Interface changes in an antibody Fv against an HPt domain-containing protein

Target sequence: MVDQVAVLLPDESAGLEPERLEALYARLGPKEGEDVVCRAMEELAFRLGQAQRFHDAGDDDGLIGCIRALGAIADQIGMCALRRVAEDVVQCARDGDPVALAATLARLARLGERSLYAIWDLQDVTV

Starting antibody Fv: VH: EVQLQESGPSLVKPSQTLSLTCSVTGVSITSRFLNWIRKFPGNKFEYMGYIFSADLISYNPSLKSRISFTRDTSKNQFYLKLNSVTTEDTATYYCAIQEVGIWGAGTTVTVSS VL: DVVMTQSPVSLPVSLGDQASISCRSSQSVDDEVYKNGLHWFLQKPGQSPKLLIYKASNRASGVPDRFSGSGSGTDFTFKISRVEAEDLGVYFCFQLLEGPITFGGGTKLEIK

The two are predicted to dock like this:
Amino acid sequence: MVDQVAVLLPDESAGLEPERLEALYARLGPKEGEDVVCRAMEELAFRLGQAQRFHDAGDDDGLIGCIRALGAIADQIGMCALRRVAEDVVQCARDGDPVALAATLARLARLGERSLYAIWDLQDVTV
Amino acid sequence: EVQLQESGPSLVKPSQTLSLTCSVTGVSITSRFLNWIRKFPGNKFEYMGYIFSADLISYNPSLKSRISFTRDTSKNQFYLKLNSVTTEDTATYYCAIQEVGIWGAGTTVTVSS
Amino acid sequence: DVVMTQSPVSLPVSLGDQASISCRSSQSVDDEVYKNGLHWFLQKPGQSPKLLIYKASNRASGVPDRFSGSGSGTDFTFKISRVEAEDLGVYFCFQLLEGPITFGGGTKLEIK
């Protein structure tokens, strides 16, 4: 196995916990594990889009629910940095700070894209 | 082996819509960033944007009013439409996946009357 | 948009020479979490682009070890330790961290 990002590199340790994916693949095998990861990634993409729509509509309750679900999915597949930023978005929404909410939501969106890229980067290197 | 292949017209008239297809073999397009890039004469590349899913699409702002992306996971294909083309849109068009690490062969499109 | 500036535009070499290409970005392309959003690819005449180096310094699968990359922030370097005939073509850097992906203008590696 080529070791670029199948084992966490120091400069990527804050973004992914590869042991979560390794455990998932060990339990389910490569095919079922990939299916679970792909479904989680599609759900993350859906939630990122919905979060922006809730925010644009001023629906903070919908936003909080959406972001908490996003954080849970991120946690399931080892996207630890994304999970932490999701917690920050929820806190900003609860605090009622519209400037901090907009800033942390923008950070969540950017980090979400990078995390979705990074998960395939791991798999590409190991192929 | 993962392969991408662009297809579509090689000649399009000004003001028409350019439609291109990227056909992917060797890997599913599901849960992947599906990119379009073009190369103008003179070795200038321009990133056009990506589609990940119907809920996550990004367009280069320079093209935002004229461009749309779709995909069909059952055919393992994704698509580009570029409206109202001009001669400035003459380029070789590429599709790419995996952080723009795997590219198609490219298809040259000339916009000319 | 992040502007990527490559130099030189043309790099004539003899086979066996070392080659060095610079890429500079108008702002940092290091991601806070995932680091090093700078990549290098080669396009040979009549061929599709081929990724060589990703995240500034990592060789893509099947890329010979005579190719290397280094740098961080806004200043990046790509090197070929010993140029072979199959290395001729145009080398590009690109970033994929901020705004739309943007590309350098290319460096043509050619025989003196």
């Amino acid at each position: 196995m080529v070791d670029q990002v199948a084992v966490l590199l120091p400069d990527e340790s804050a973004g992914l916990e590869p042991e979560r994916l390794e455990a998932l693949y060990a339990r389910l095998g490569p095919k079922e594990g990939e299916d679970v990861v792909c479904r989680a990634m599609e759900e993350l993409a859906f939630r990122l889009g919905q979060a922006q729509r809730f925010h644009d509509a001023g629906d903070d309750d919908g936003l909080i629910g959406c972001i908490r679900a996003l954080g849970a999915i991120a946690d399931q597949i080892g996207m630890c940095a994304l999970r932490r930023v999701a917690e920050d978005v929820v806190q900003c929404a609860r605090d009622g700070d519209p400037v901090a909410l907009a800033a942390t939501l923008a950070r969540l969106a950017r980090l979400g894209e990078r995390s979705l890229y990074a998960i395939w980067d791991l798999q590409d290197v190991t192929v | 082996e993962v392969q991408l292949q662009e297809s579509g017209p090689s000649l399009v008239k000004p003001s028409q819509t350019l439609s291109l297809t990227c056909s992917v073999t060797g890997v599913s397009i599901t849960s992947r960033f599906l990119n379009w890039i073009r190369k103008f004469p003179g070795n200038k590349f321009e990133y056009m944007g990506y589609i990940f899913s119907a809920d996550l699409i990004s367009y280069n702002p320079s093209l935002k009013s004229r461009i749309s992306f779709t995909r069909d996971t059952s055919k393992n294909q994704f698509y580009l439409k570029l409206n109202s083309v001009t001669t400035e849109d003459t380029a070789t068009y590429y599709c790419a996946i995996q952080e723009v690490g795997i590219w198609g062969a490219g298809t040259t499109v000339t916009v000319s009357s | 948009d992040v502007v990527m500036t490559q130099s030189p535009v043309s790099l004539p070499v003899s086979l066996g020479d070392q080659a060095s290409i610079s890429c500079r970005s108008s702002q940092s392309v290091d991601d806070e979490v995932y680091k090093n959003g700078l990549h290098w690819f080669l396009q040979k005449p009549g061929q599709s682009p081929k990724l060589l180096i990703y995240k500034a310094s990592n060789r893509a699968s099947g890329v010979p070890d005579r190719f290397s990359g280094s740098g961080s922030g806004t200043d990046f370097t790509f090197k070929i330790s010993r140029v072979e005939a199959e290395d001729l073509g145009v080398y590009f850097c690109f970033q994929l961290l901020e705004g739309p992906i943007t590309f350098g203008g290319g460096t043509k590696l050619e025989i003196k």

Residues are numbered sequentially along each chain, without an antibody numbering scheme. The target site is largely helical and spans two stretches, Glu34 to Arg53 and Leu111 to Asp121, where charged side chains surround hydrophobic ones such as Met41, Leu116, Tyr117 and Trp120. All structures and binding effects here are computed rather than measured, and may be mistaken. Each candidate is built on and compared with the baseline, the best design up to that point.

1. Heavy-chain Ser31Gly with light-chain Tyr34Leu leaves predicted binding about the same. In CDR-H1, glycine keeps backbone hydrogen bonds to target Glu42 and Trp120 but loses serine's side-chain contacts with Cys38, Met41 and Glu42. In CDR-L1, leucine gives up tyrosine's hydrogen bonds to target Gly15 and Ser115 and packs against Tyr117 and Ala118. New salt bridges to target Glu34 and Arg114 may compensate. The starting design remains the baseline.

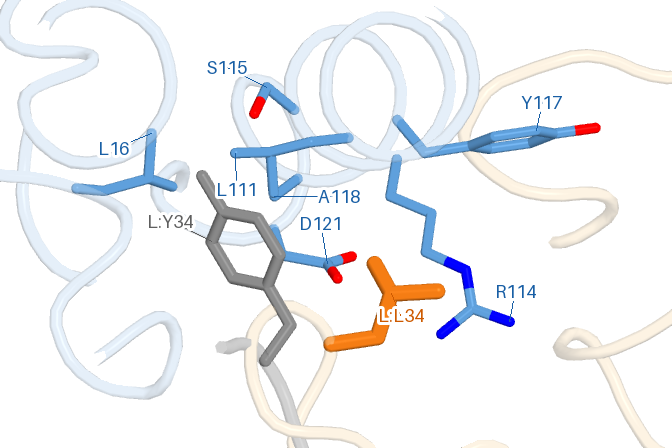
Light-chain Tyr34Leu near target Arg114, Tyr117 and Ala118, with the old side chain gray, the new one orange and target residues blue. Here and below, any dashes link polar atoms that lie close in one sampled model; some don't hold up in repeat predictions, and the text doesn't count them.

2. Heavy-chain Phe33Arg/Asp55Thr with light-chain Tyr34Ile is computed to be unfavorable. Arginine replaces a ring lying against target Glu113, Leu116 and Tyr117, and contacts Tyr117 and Trp120 instead. Threonine cannot preserve the salt bridge to target Arg53, while isoleucine meets only Arg114 and Tyr117. The pose shifts, and any of these changes could be responsible.

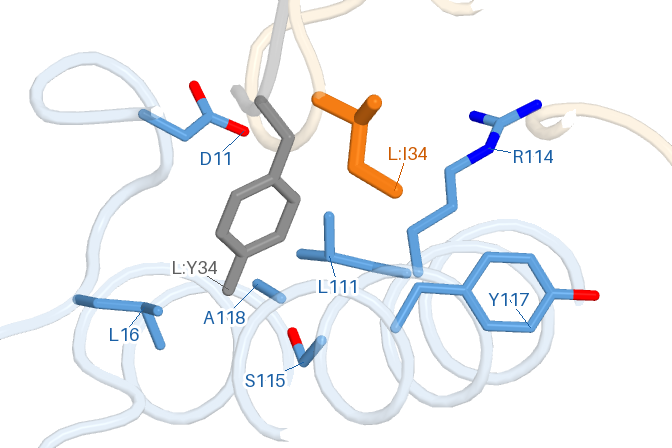
Light-chain Tyr34Ile near target Leu111, Arg114 and Tyr117.

3. Heavy-chain Tyr50Trp is predicted to diminish binding sharply. This CDR-H2 tyrosine both packs against target Glu113 and hydrogen-bonds to it, and with tryptophan the complex cannot be modelled confidently. The larger ring, which lacks the hydroxyl, probably fits this position poorly.

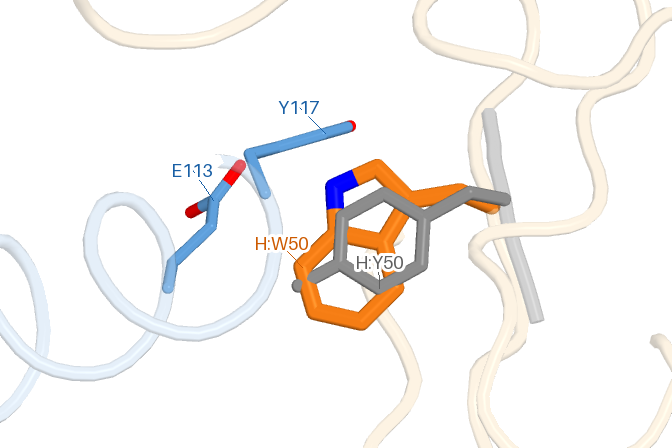
Heavy-chain Tyr50Trp beside target Glu113 and Tyr117.

4. Heavy-chain Arg32Asn has no appreciable computed effect and is not retained. Arginine lies against target Trp120, which the shorter asparagine only grazes, suggesting that this contact contributes little.

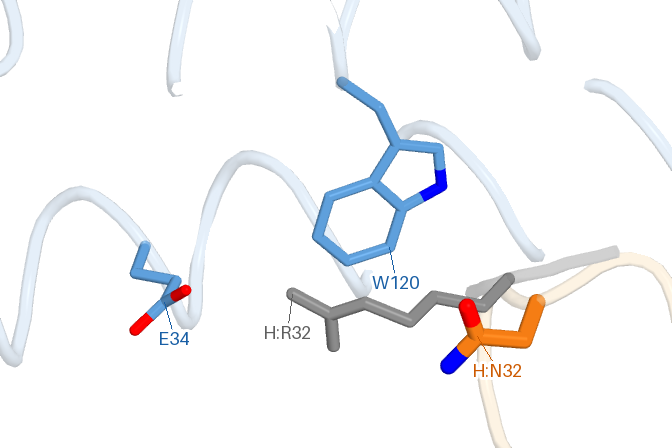
Heavy-chain Arg32Asn with target Glu34 and Trp120.

5. Heavy-chain Ser31Ala/Asp55Glu with light-chain Tyr34Leu is predicted to boost binding and becomes the baseline. Unlike glycine, alanine has a methyl group that preserves packing against target Cys38 and Met41, and the backbone hydrogen bonds persist. Glutamate maintains the contacts with target Phe46 and Arg53. In a shifted pose, leucine rests against target Arg114, Tyr117 and Ala118, and light-chain Glu98 gains a salt bridge to Arg114. Candidate 1 carries the same leucine without benefit, so the heavy-chain changes probably matter, though their shares are unknown.

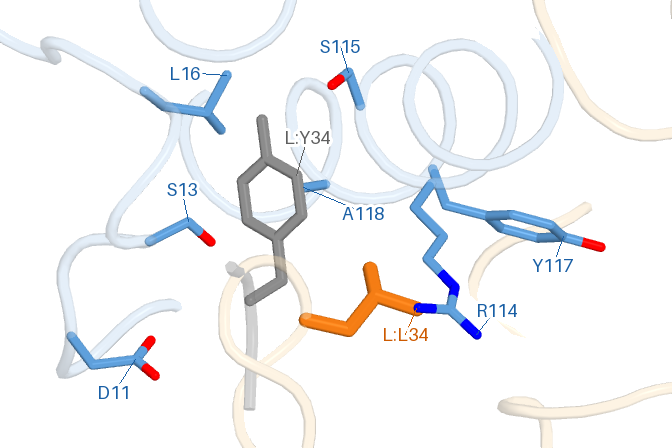
Light-chain Tyr34Leu among target Arg114, Ser115, Tyr117 and Ala118.

6. Light-chain Gly99Gln is computed to be favorable and is carried forward. The CDR-L3 glycine has no stable target contact, and glutamine only brushes target Glu113 and Tyr117. However, the pose moves and light-chain Leu97 comes to pack against target Arg114, so the benefit may arise indirectly from how the loop sits.

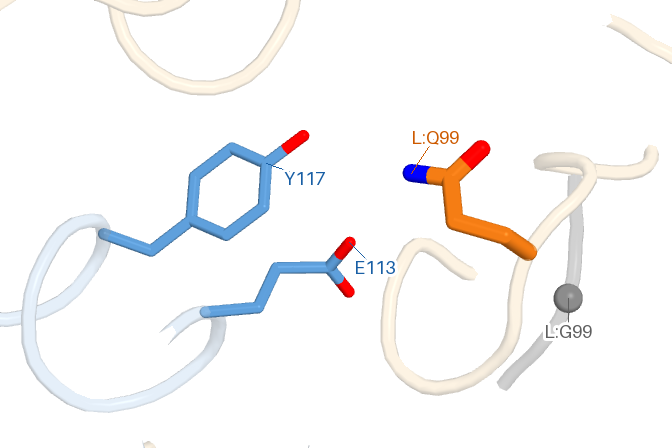
Light-chain Gly99Gln near target Glu113 and Tyr117.

7. Predicted binding rises with heavy-chain Gln98Gly/Glu99Thr, and both CDR-H3 changes enter the baseline. Glycine gives up contact with target Val125, while threonine keeps contact with Tyr117 but loses Leu122. Reduced packing does not explain a gain. Removing a negative charge may help, since heavy-chain Glu99 lies close to target Asp121 in the starting model.

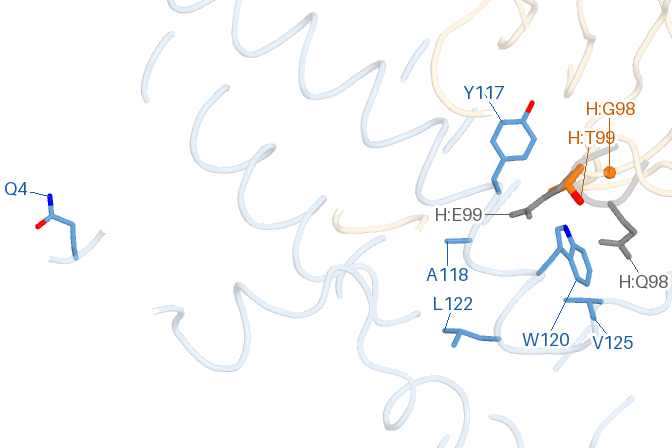
Heavy-chain Gln98Gly/Glu99Thr with target Tyr117, Leu122 and Val125.

8. Heavy-chain Tyr50Trp/Phe52Leu with light-chain Val33Leu is computed to be strongly unfavorable. In the baseline, the phenylalanine covers target Met41, Ala45 and Leu116, and the valine meets Leu111 and Arg114. The candidate yields no reliable pose. Tyr50Trp does this alone in candidate 3, so little can be inferred about either leucine.

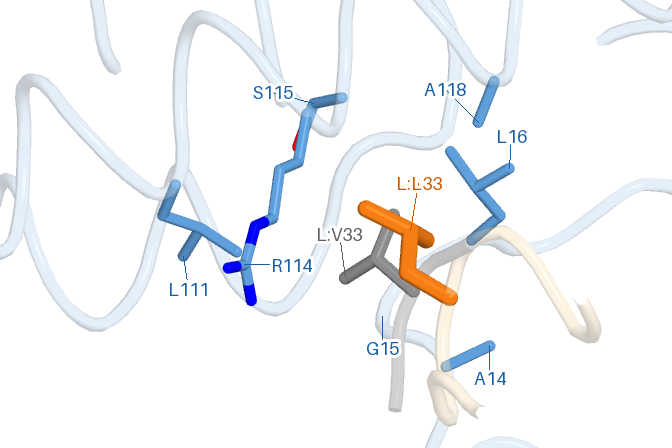
Light-chain Val33Leu near target Leu111 and Arg114.

9. A large loss of binding is predicted for heavy-chain Arg32Ile/Tyr50Asn with light-chain Leu97Tyr. Isoleucine still meets target Trp120 but cannot form the salt bridge to Glu34 that arginine has in this baseline. Asparagine hydrogen-bonds to target Glu113 without the ring's packing, and the new tyrosine only skims Arg114. The pose shifts and further Arg114 contacts disappear, apparently outweighing new hydrogen bonds to target Glu113 and Tyr117.

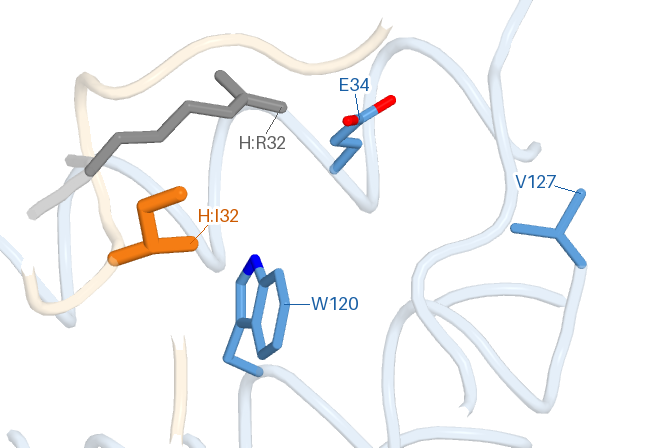
Heavy-chain Arg32Ile with target Glu34 and Trp120.

10. Heavy-chain Ala31Ser/Glu55Gly with light-chain Leu96Ile is predicted to diminish binding. Serine restores hydrogen bonds to target Cys38 and Glu42 but loses Met41. Glycine abandons target Phe46, by now the glutamate's only contact, and isoleucine scarcely reaches Tyr117, against which leucine packs. The added hydrogen bonds seem not to repay the lost packing.

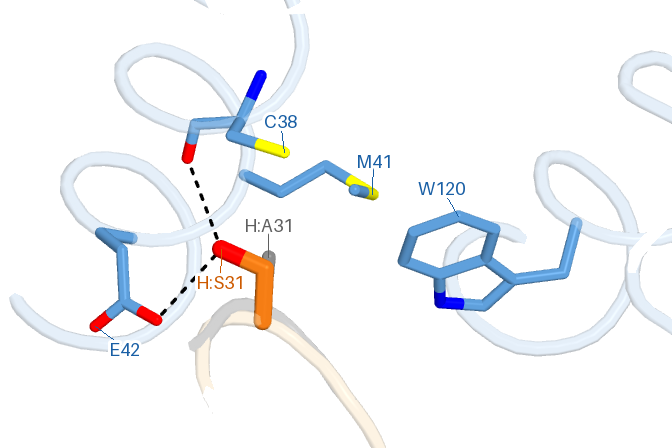
Heavy-chain Ala31Ser among target Cys38, Met41, Glu42 and Trp120.

11. Heavy-chain Thr30Ile is computed to be roughly neutral, and the baseline stands. Isoleucine packs against target Glu42, which threonine hardly reaches, but a nonpolar group probably gains little beside a charged one.

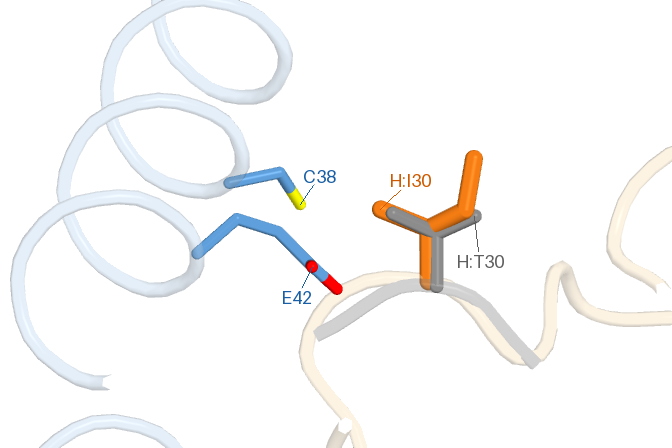
Heavy-chain Thr30Ile beside target Cys38 and Glu42.

12. Heavy-chain Glu55Asp/Val100Leu with light-chain Tyr54Leu is computed to be favorable and gives a new baseline. The restored aspartate keeps contact with target Phe46 and recovers the salt bridge to Arg53. Neither leucine has a lasting target contact, although light-chain Leu97 gains a backbone hydrogen bond to target Arg114 and heavy-chain Thr99 leaves Tyr117. The salt bridge is a plausible contributor, but its effect is not isolated.

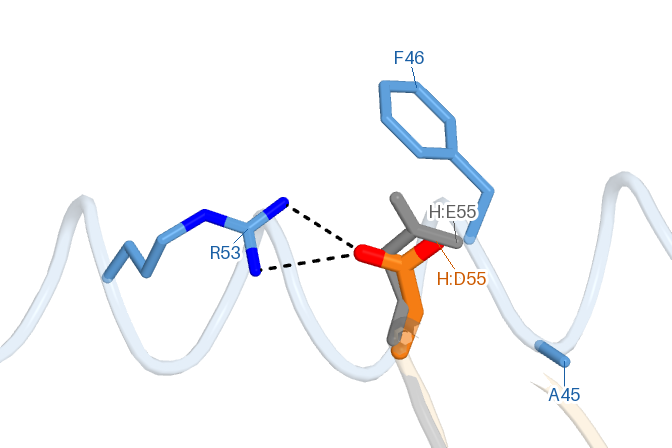
Heavy-chain Glu55Asp with target Ala45, Phe46 and Arg53.

13. With light-chain Gln99Trp, predicted binding falls steeply. Tryptophan loses glutamine's slight contact with target Glu113 and Tyr117, and light-chain Val33 and Leu97 cease to pack against target Arg114. As in candidate 6, this position appears to act through its neighbors, here perhaps because the bulky ring disturbs them.

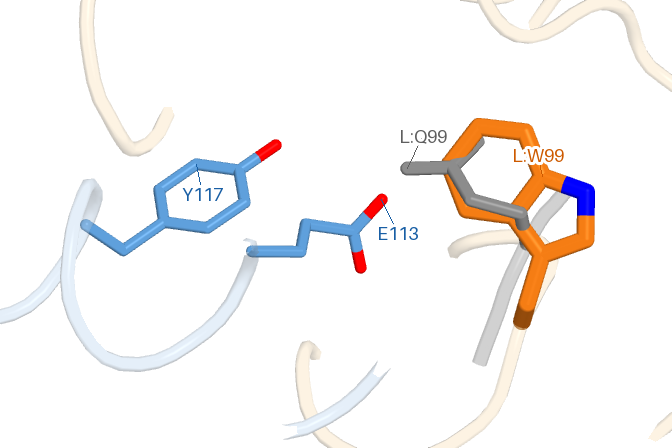
Light-chain Gln99Trp near target Glu113 and Tyr117.

14. Heavy-chain Phe52Arg/Asp55Trp is predicted to diminish binding greatly, and no credible pose emerges. The first change would put a charge on the hydrophobic patch of target Met41, Ala45 and Leu116, and the second removes the acid that pairs with Arg53. Either could account for the result.

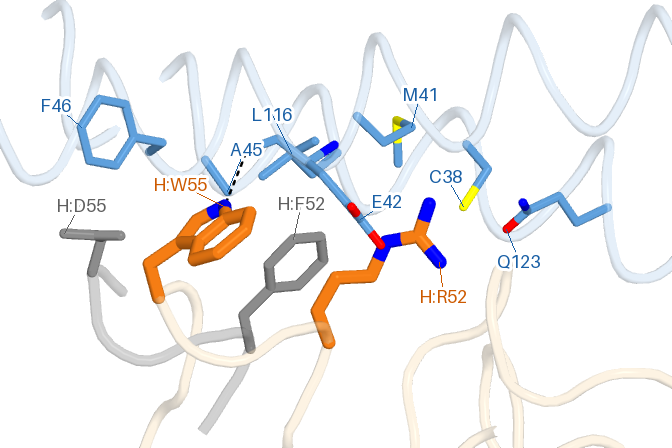
Heavy-chain Phe52Arg/Asp55Trp with target Met41, Ala45, Phe46 and Leu116.

15. Heavy-chain Arg32Tyr/Asp55Gly with light-chain Glu98Gln is computed to be highly unfavorable. The changes alter the residue against target Trp120 and remove acidic partners of Arg53 and Arg114. Lost charge pairing is a reasonable explanation, but the pose is too uncertain to show new contacts.

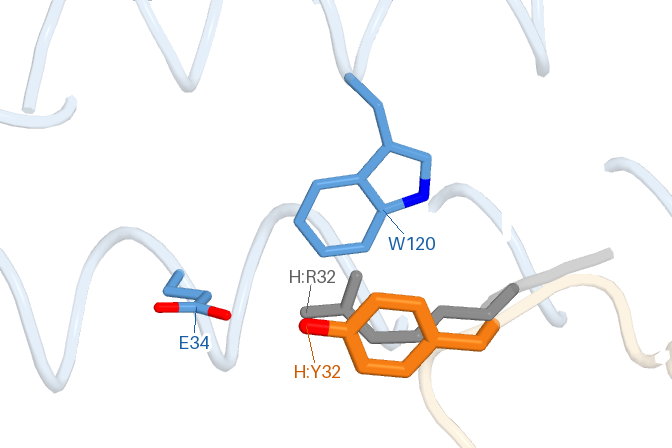
Heavy-chain Arg32Tyr, laid onto the earlier design's pose, with target Glu34 and Trp120.

16. Heavy-chain Thr30Ile, applied to the newer baseline, again leaves predicted binding essentially unchanged and is set aside. As before, closer packing against target Glu42 brings no evident benefit.

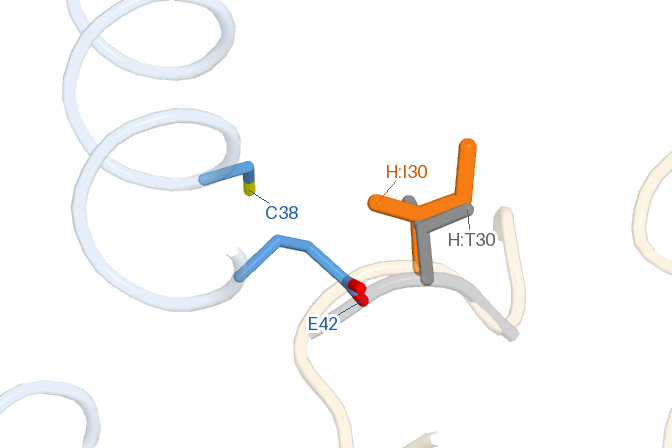
Heavy-chain Thr30Ile next to target Cys38 and Glu42.

17. Heavy-chain Ala31Ser/Asp55Gly with light-chain Lys35Gly is predicted to diminish binding markedly. Serine adds hydrogen bonds while retaining packing against target Cys38 and Met41, but heavy-chain Gly55 loses both Phe46 and Arg53. Although the lysine has no persistent target contact, the pose shifts and neighboring CDR-L1 residues lose packing against target Arg114 and Tyr117. Greater loop flexibility from glycine may contribute.

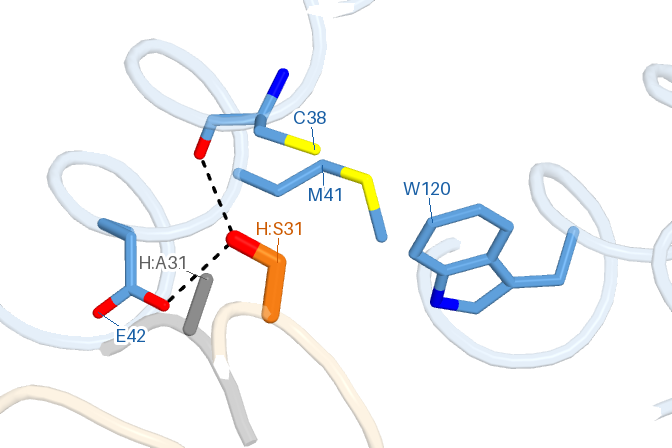
Heavy-chain Ala31Ser with target Cys38, Met41, Glu42 and Trp120.

The best design overall is candidate 12, which has a confidently modelled interface and is predicted to bind far better than the start. It carries heavy-chain Ser31Ala/Gln98Gly/Glu99Thr/Val100Leu and light-chain Tyr34Leu/Tyr54Leu/Gly99Gln.

Final sequence: VH: EVQLQESGPSLVKPSQTLSLTCSVTGVSITARFLNWIRKFPGNKFEYMGYIFSADLISYNPSLKSRISFTRDTSKNQFYLKLNSVTTEDTATYYCAIGTLGIWGAGTTVTVSS VL: DVVMTQSPVSLPVSLGDQASISCRSSQSVDDEVLKNGLHWFLQKPGQSPKLLILKASNRASGVPDRFSGSGSGTDFTFKISRVEAEDLGVYFCFQLLEQPITFGGGTKLEIK

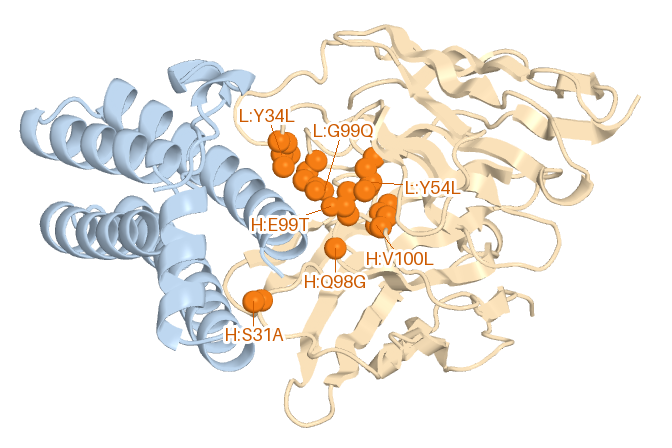
The final complex, with the target pale blue, the binder pale orange and side chains that differ from the start as orange spheres.

On the heavy chain, the predictions favor a small residue such as Ala31 against target Cys38 and Met41, aromatic rings at 33 and 52 over the patch around target Leu116, and Tyr50 both packing against and hydrogen-bonding to target Glu113. They also favor an acid at 55, best modelled as aspartate, facing target Arg53. On the light chain, they favor aliphatic Val33, Leu34, Leu96 and Leu97 around target Arg114 and Tyr117, acidic Asp31 and Glu98 pairing with Arg114, and glutamine at 99. Salt bridges from heavy-chain Arg71 to target Glu42 and light-chain Lys55 to target Asp121 complete the interface but are untested.

The changes tried alone at heavy-chain positions 30 and 32 make little predicted difference. The clearest thing to avoid is tryptophan at heavy-chain 50 or light-chain 99. On the less direct evidence of combined changes, the predictions also disfavor arginine at heavy-chain 33 or 52, loss of the acid at heavy-chain 55, and changes that loosen the light chain's hold on target Arg114.